Target, a UspA domain protein from Halobacteria: MVIVAAISDSDQSREIAARADELARAFDDRLHLVHVTEETEYTRIVEKQSGTRETDTGSVEDNAAGRAAEGLDEVVSADYEVVGRVGNPGKKVVEYAAEVDARYIVIGGRSRSPVGKALFGSVTQSILLNADRPVVTLTTPE

Starting binder, a nanobody (VHH): QVQLVETGGGLVQPGGSLRLSCTASGFNLGYHSMTWYRQAPGKQRELVAVIRRSGSNTNYTDSVRGRFTISRDNTKNMVYLQMNSLKPEDTAVYYCNVRTGRSWGQGTQVTVSS

The site spanned a target helix bearing Asp62, Asn63, Gly66 and Arg67, the strand from Glu81 to Arg85, and nearby loop residues including Glu70 and Asp79. The binder initially met the helix mainly through CDR1, the Asp79 region through CDR2, and the strand largely through CDR3. Residues are numbered sequentially along each chain, not by an antibody scheme. All structures and outcomes here were computed, and no affinity was measured.

## Design 1: T100Y

Binder Thr100, in CDR3, lay against target Val83 and made a backbone hydrogen bond to Arg85. Swapping it for tyrosine gave a better predicted binder, which became the current lead. Tyr100 kept those contacts and also reached target His32 and Glu81, so its ring probably covered strand surface that threonine was too short to use.

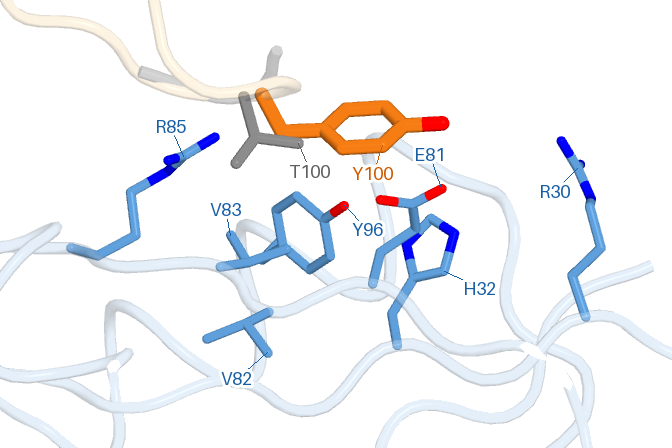
T100Y near target His32, Glu81, Val83 and Arg85, with the old side chain gray, the new one orange and target residues blue. In every panel, a dashed line is a polar contact in that particular model; a bond that most other predictions lack is treated as absent in the text.

## Design 2: R102F

Arg102 in CDR3 rested against target Arg85, despite their like charges, and formed a salt bridge with target Glu99. The predicted effect of phenylalanine was strongly negative, and the swap was dropped. No reliable binding pose emerged. A rigid, nonpolar ring may have been ill suited to this charged patch.

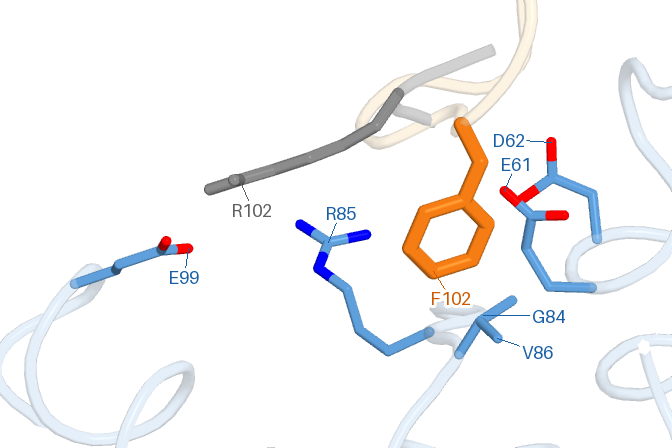
R102F laid onto the earlier design's pose, near target Glu61, Asp62, Arg85 and Glu99.

## Design 3: N28G

Asn28 in CDR1 had no persistent contact with the target. With glycine there, the design was a poorer predicted binder and was set aside. Gly28 made no lasting contact either, while binder Ser103 gained a hydrogen bond to target Asp62 and binder Arg102 lost its salt bridge to Glu99. These distant changes offered no clear explanation, although glycine may have loosened the loop.

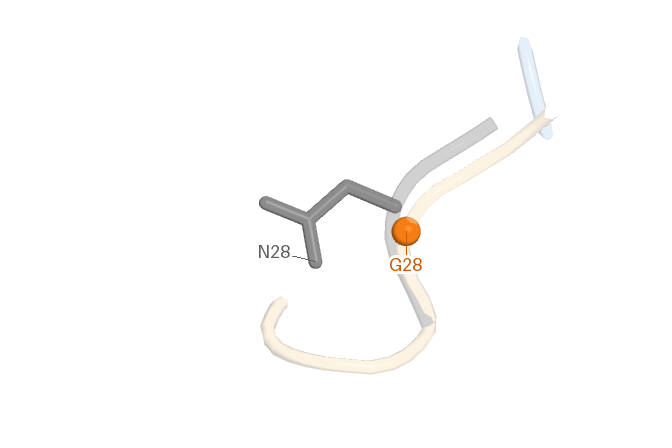
N28G, with no target residue close enough to be drawn.

## Design 4: N28T, R99E, Y100T

In the current lead, Asn28 had no regular partner, CDR3 Arg99 paired with target Glu81, and Tyr100 covered target His32, Glu81 and Val83. Replacing all three produced a much poorer predicted binder, which was discarded. The complex could not be modelled with confidence. Placing an acid near Glu81 and removing the tyrosine ring were both plausible causes, but their effects were not separated.

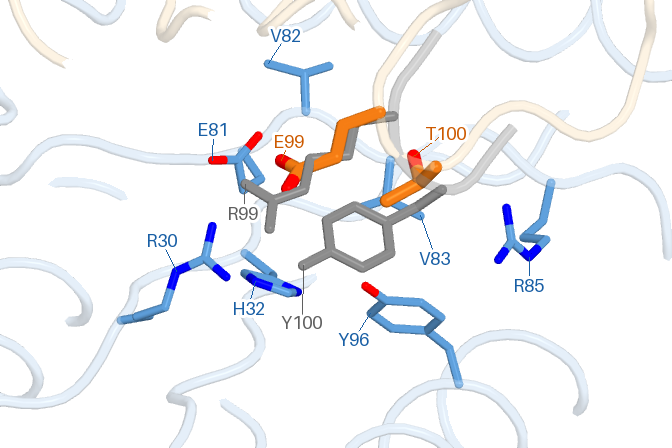
Y100T and R99E near target Arg30, His32, Glu81 and Val83.

## Design 5: H32F, R52K, Y100T

Binder His32, in CDR1, touched target Asp62 and Val82 and hydrogen-bonded to the Asp62 backbone. Arg52, in CDR2, formed salt bridges with Asp79 and Glu81, and Tyr100 lay across the strand. The combined predicted effect was negative, so the current lead stood.

Phe32 contacted Asp62, Gly66 and Val82 without the hydrogen bond, and Lys52 only grazed Asp79. Thr100 gained a hydrogen bond to the Val82 backbone but no longer reached target His32 or Glu81. Undoing the gain from design 1 might alone have explained the decline, leaving the other swaps unjudged.

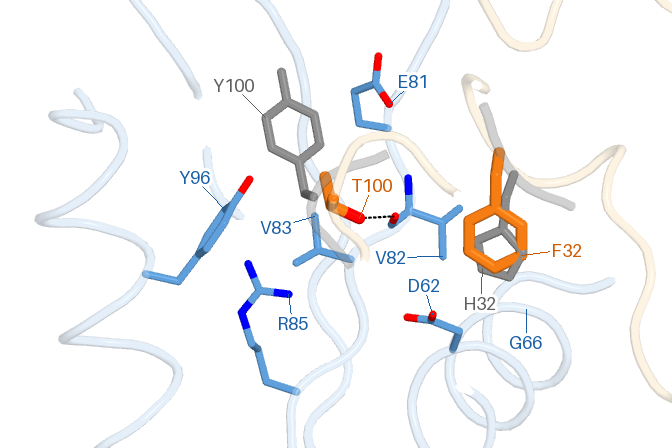
Y100T and H32F near target Asp62, Gly66, Glu81, Val82 and Val83.

## Design 6: V98A

Val98 in CDR3 sat against target Asp62. Shortening it to alanine made the design a far poorer predicted binder, and valine was retained. Ala98 scarcely reached Asp62, and a new contact between binder Arg52 and Asp79 did not compensate. Valine's branched side chain probably filled a small space against the helix or helped to hold CDR3 in shape.

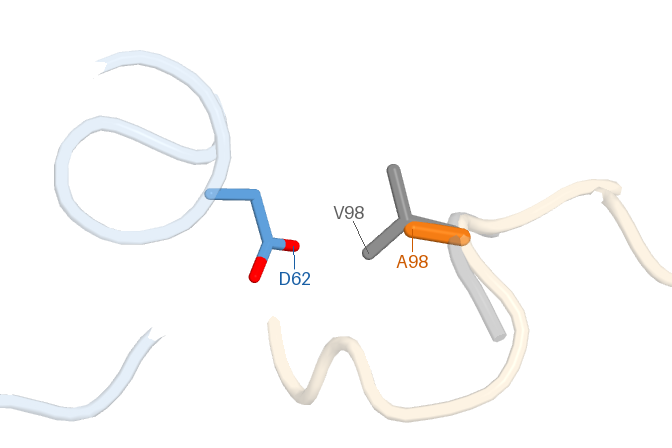
V98A beside target Asp62.

## Design 7: Y31L

Tyr31 in CDR1 lay over target Gly66 and Glu70. Leucine had a large negative predicted effect and was not kept. The model gave no dependable pose to inspect. Because glycine has no side chain, it leaves a flat patch on a helix, which an aromatic ring probably covered better than branched leucine could.

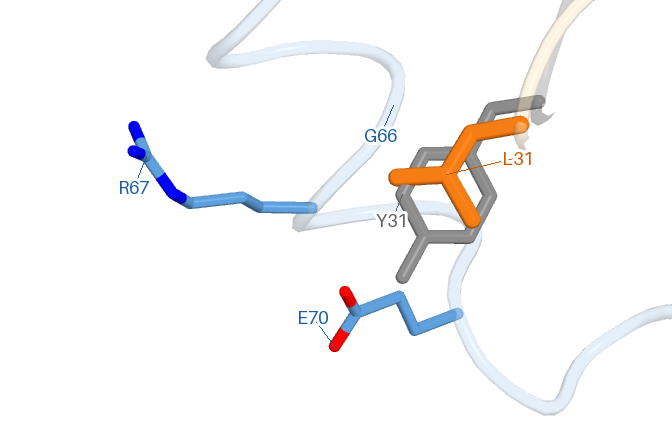
Y31L near target Gly66, Arg67 and Glu70.

## Design 8: S103N

Ser103 in CDR3 touched target Gly58 and hydrogen-bonded to Glu61. The predicted effect of asparagine was roughly neutral, and the current lead was unchanged. Asn103 kept the Gly58 contact without the hydrogen bond, while binder Phe27 gained contact with Asp62 and binder Arg52 with Asp79. Either the bond mattered little or these gains offset its loss.

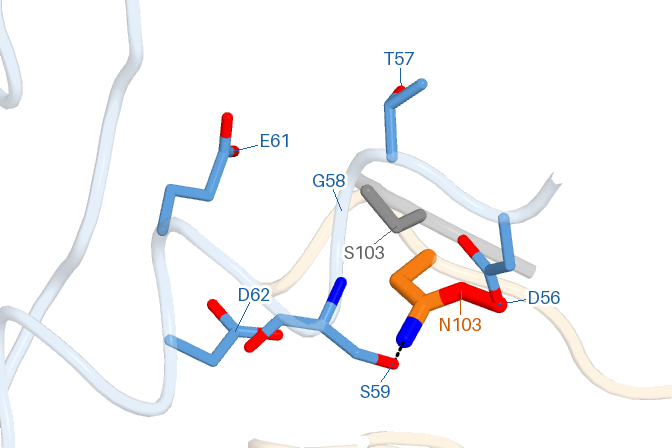
S103N near target Gly58, Ser59, Glu61 and Asp62.

## Design 9: Y31W, H32F, R102Q

Binder Tyr31 covered target Gly66 and Glu70, binder His32 met Asp62 and Val82, and Arg102 lay against Arg85 while pairing with Glu99. Together, the swaps yielded a better predicted binder, and all three were carried forward in the current lead.

Trp31 extended along the helix over Asn63, Gly66, Arg67 and Glu70, and hydrogen-bonded to Glu70. Phe32 still touched Asp62 and Val82, though without histidine's hydrogen bond. Gln102 stayed against Arg85, giving up both the like-charge pairing and the Glu99 salt bridge. Elsewhere, binder Arg53 lost a hydrogen bond to the Tyr80 backbone. Wider helix coverage and reduced repulsion could each have helped, but no single swap could be credited.

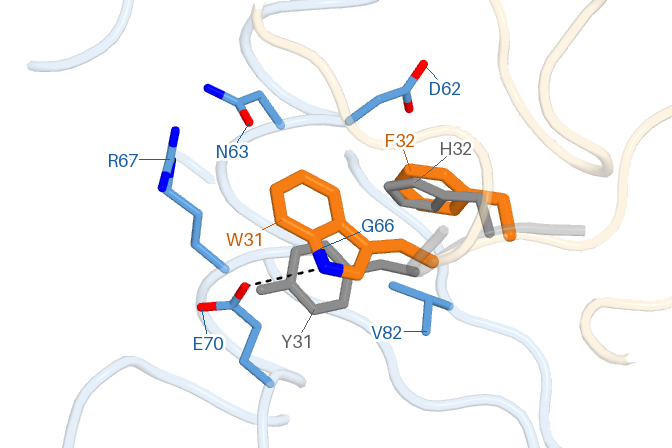
Y31W and H32F near target Asp62, Asn63, Gly66, Arg67, Glu70 and Val82.

## Design 10: F27Q

Phe27 in CDR1 contacted target Ser59 and Asn63. The glutamine design was a poorer predicted binder and went no further. Gln27 touched only Asn63, and binder Val98 lost its contact with Asp62. The ring may have both covered the start of the helix and supported neighbouring binder residues.

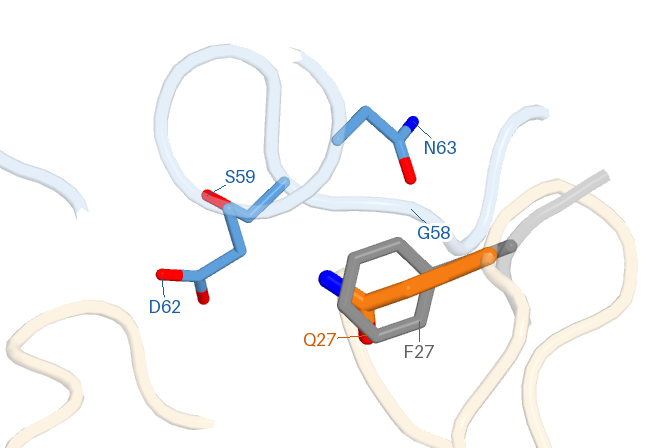
F27Q near target Gly58, Ser59, Asp62 and Asn63.

## Design 11: R53L, V98D, Q102V

Arg53 in CDR2 formed salt bridges with target Asp73 and Asp79, and lay against and hydrogen-bonded to Tyr80. Val98 touched Asp62, and Gln102 touched Arg85. Changing them together had a strongly negative predicted effect, and none of the swaps was adopted. The binder could not be placed reliably. Removing a positive charge from an acidic patch and putting aspartate beside Asp62 were likely liabilities, though their shares, and that of Val102, remained unknown.

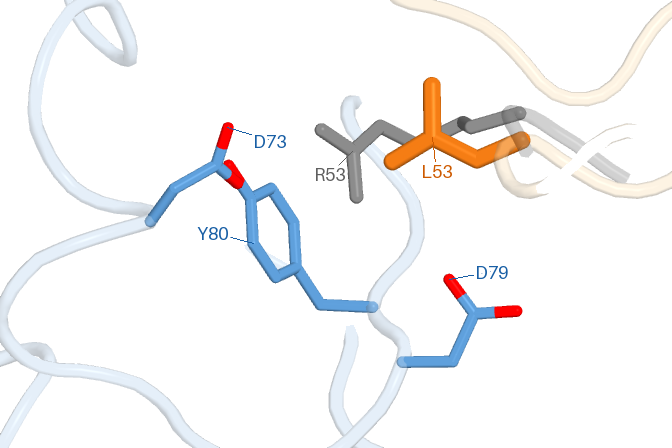
R53L laid onto the earlier design's pose, near target Asp73, Asp79 and Tyr80.

## Design 12: V98R

Arginine replaced Val98, whose target partner was Asp62. The result was a much poorer predicted binder, so valine again stayed. Arg98 kept the contact and added a salt bridge to Asp62, so the contacts alone did not explain the loss. Taken with the alanine result, this suggested that size and shape mattered more here than charge pairing.

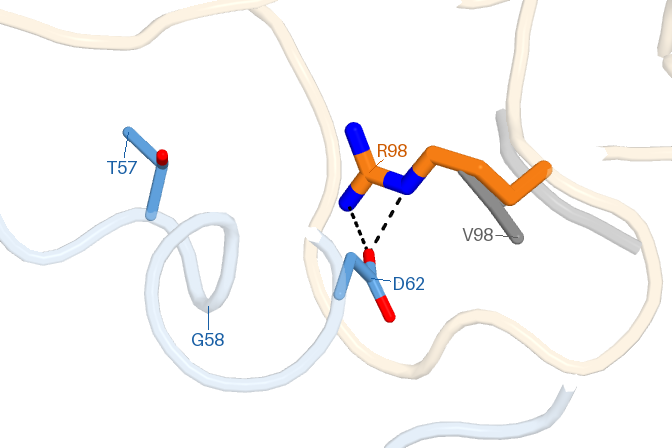
V98R near target Thr57, Gly58 and Asp62.

## Design 13: R53V

This design changed only Arg53, the partner of target Asp73, Asp79 and Tyr80. Valine's predicted effect was negative, and arginine remained in the current lead. Val53 made only glancing contact with Tyr80, and the salt bridges and hydrogen bond disappeared. The acidic patch appeared to favor a long, positively charged side chain at this position.

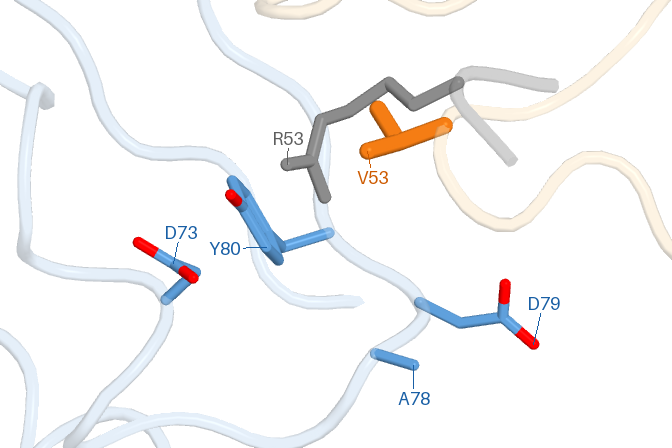
R53V near target Asp73, Asp79 and Tyr80.

## Design 14: F32M

Binder Phe32 bridged target Asp62 on the helix and Val82 on the strand. Methionine gave a far poorer predicted binder and was rejected. Met32 kept those contacts and added Ala65, but binder Trp31 lost contact with Asn63 and Arg67, and binder Arg53 lost its hydrogen bond to Tyr80. A flexible chain may have failed to brace its neighbours as the ring had.

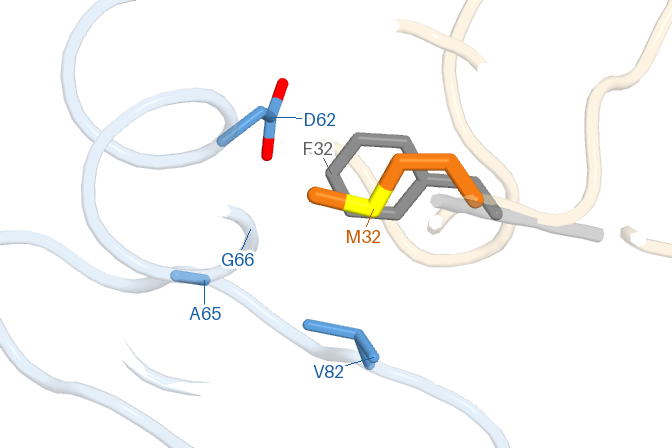
F32M near target Asp62, Ala65, Gly66 and Val82.

## Design 15: G26A, W31P, F32D

In CDR1, Gly26 lightly brushed target Asn63 and Arg67, Trp31 covered the helix from Asn63 to Glu70, and Phe32 met Asp62 and Val82. The predicted effect of swapping all three was large and negative, leaving the current lead in place. No trustworthy pose was obtained. The design had lost adjacent aromatic rings, gained a backbone-restricting proline and introduced an acid near Asp62, any of which could have contributed.

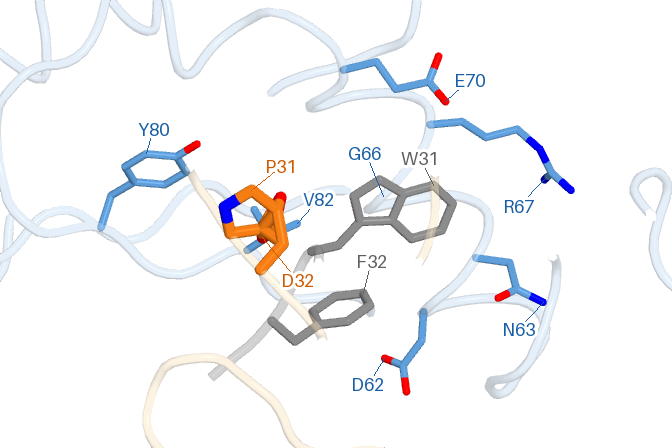
W31P and F32D near target Asp62, Asn63, Gly66, Arg67, Glu70 and Val82.

## Design 16: R52N

Arg52 in CDR2 formed a salt bridge with target Asp79 but also sat close to positively charged target Arg30. With asparagine, the design was a better predicted binder and became the current lead. Asn52 hydrogen-bonded to Asp79, and the like-charge pairing was gone. A short, neutral side chain probably kept a useful polar contact while avoiding repulsion, which the lysine in design 5 would not have removed.

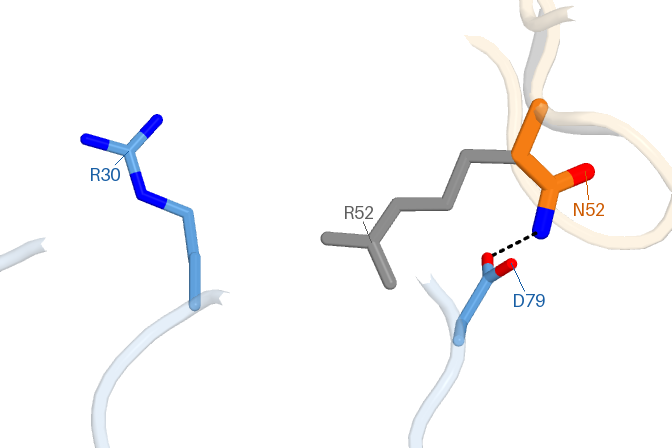
R52N near target Arg30 and Asp79.

## Design 17: F32L

Leucine replaced binder Phe32, which touched target Asp62 and Val82. This made a much poorer predicted binder, and phenylalanine was kept. Leu32 contacted only Val82, and binder Trp31 lost contact with Arg67. As with methionine, hydrophobicity alone seemed insufficient, and a flat ring was probably needed to span the gap and position Trp31.

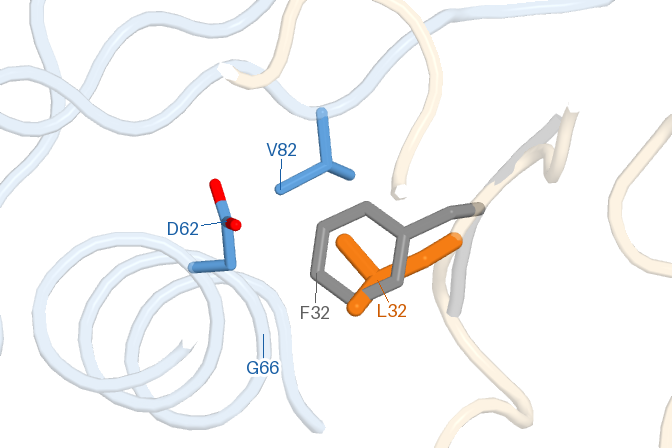
F32L near target Asp62, Gly66 and Val82.

## The final design

Design 16 was the best overall and a far better predicted binder than the start, with a confidently modelled interface. It carried Y31W, H32F, R52N, T100Y and R102Q.

Final sequence: QVQLVETGGGLVQPGGSLRLSCTASGFNLGWFSMTWYRQAPGKQRELVAVINRSGSNTNYTDSVRGRFTISRDNTKNMVYLQMNSLKPEDTAVYYCNVRYGQSWGQGTQVTVSS

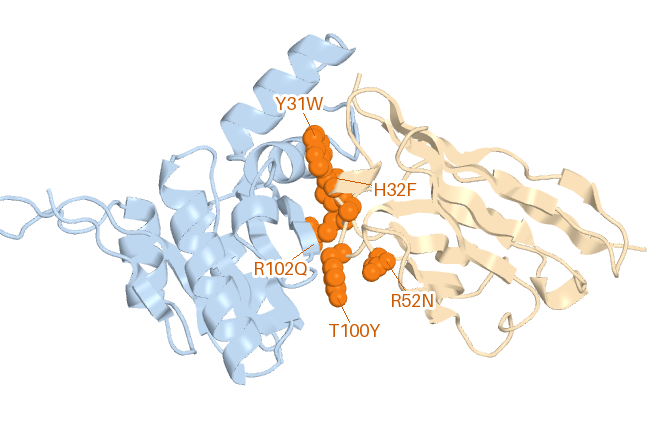
The final complex, with the target pale blue, the binder pale orange and side chains that differ from the start as orange spheres.

## What the predictions favored

Along the target helix, the predictions favored aromatic rings from binder CDR1: Phe27 against Ser59 and Asn63, Trp31 over the surface around Gly66, and Phe32 between Asp62 and Val82. Binder position 98 suited compact, branched valine beside Asp62. On the strand, they favored Tyr100 across target His32, Glu81 and Val83, with its backbone bonded to Arg85.

The preferred charge depended on the local surroundings. Binder Arg53 suited the acidic patch near Asp79, whereas neutral Asn52 did better than arginine close to target Arg30. Gln102 was compatible with Arg85, and binder Arg99 and Ser33 engaged Glu81, although none of these three was tested alone. Position 103 tolerated serine or asparagine.

The predictions argued against nonaromatic replacements at binder positions 27, 31 and 32, a much smaller or larger residue at 98, valine at 53, phenylalanine at 102 and glycine at 28. Acids facing target Asp62 or Glu81 also looked unfavorable, but appeared only in combined swaps. Overall, they favored close-fitting rings and well-placed polar groups over simply adding salt bridges.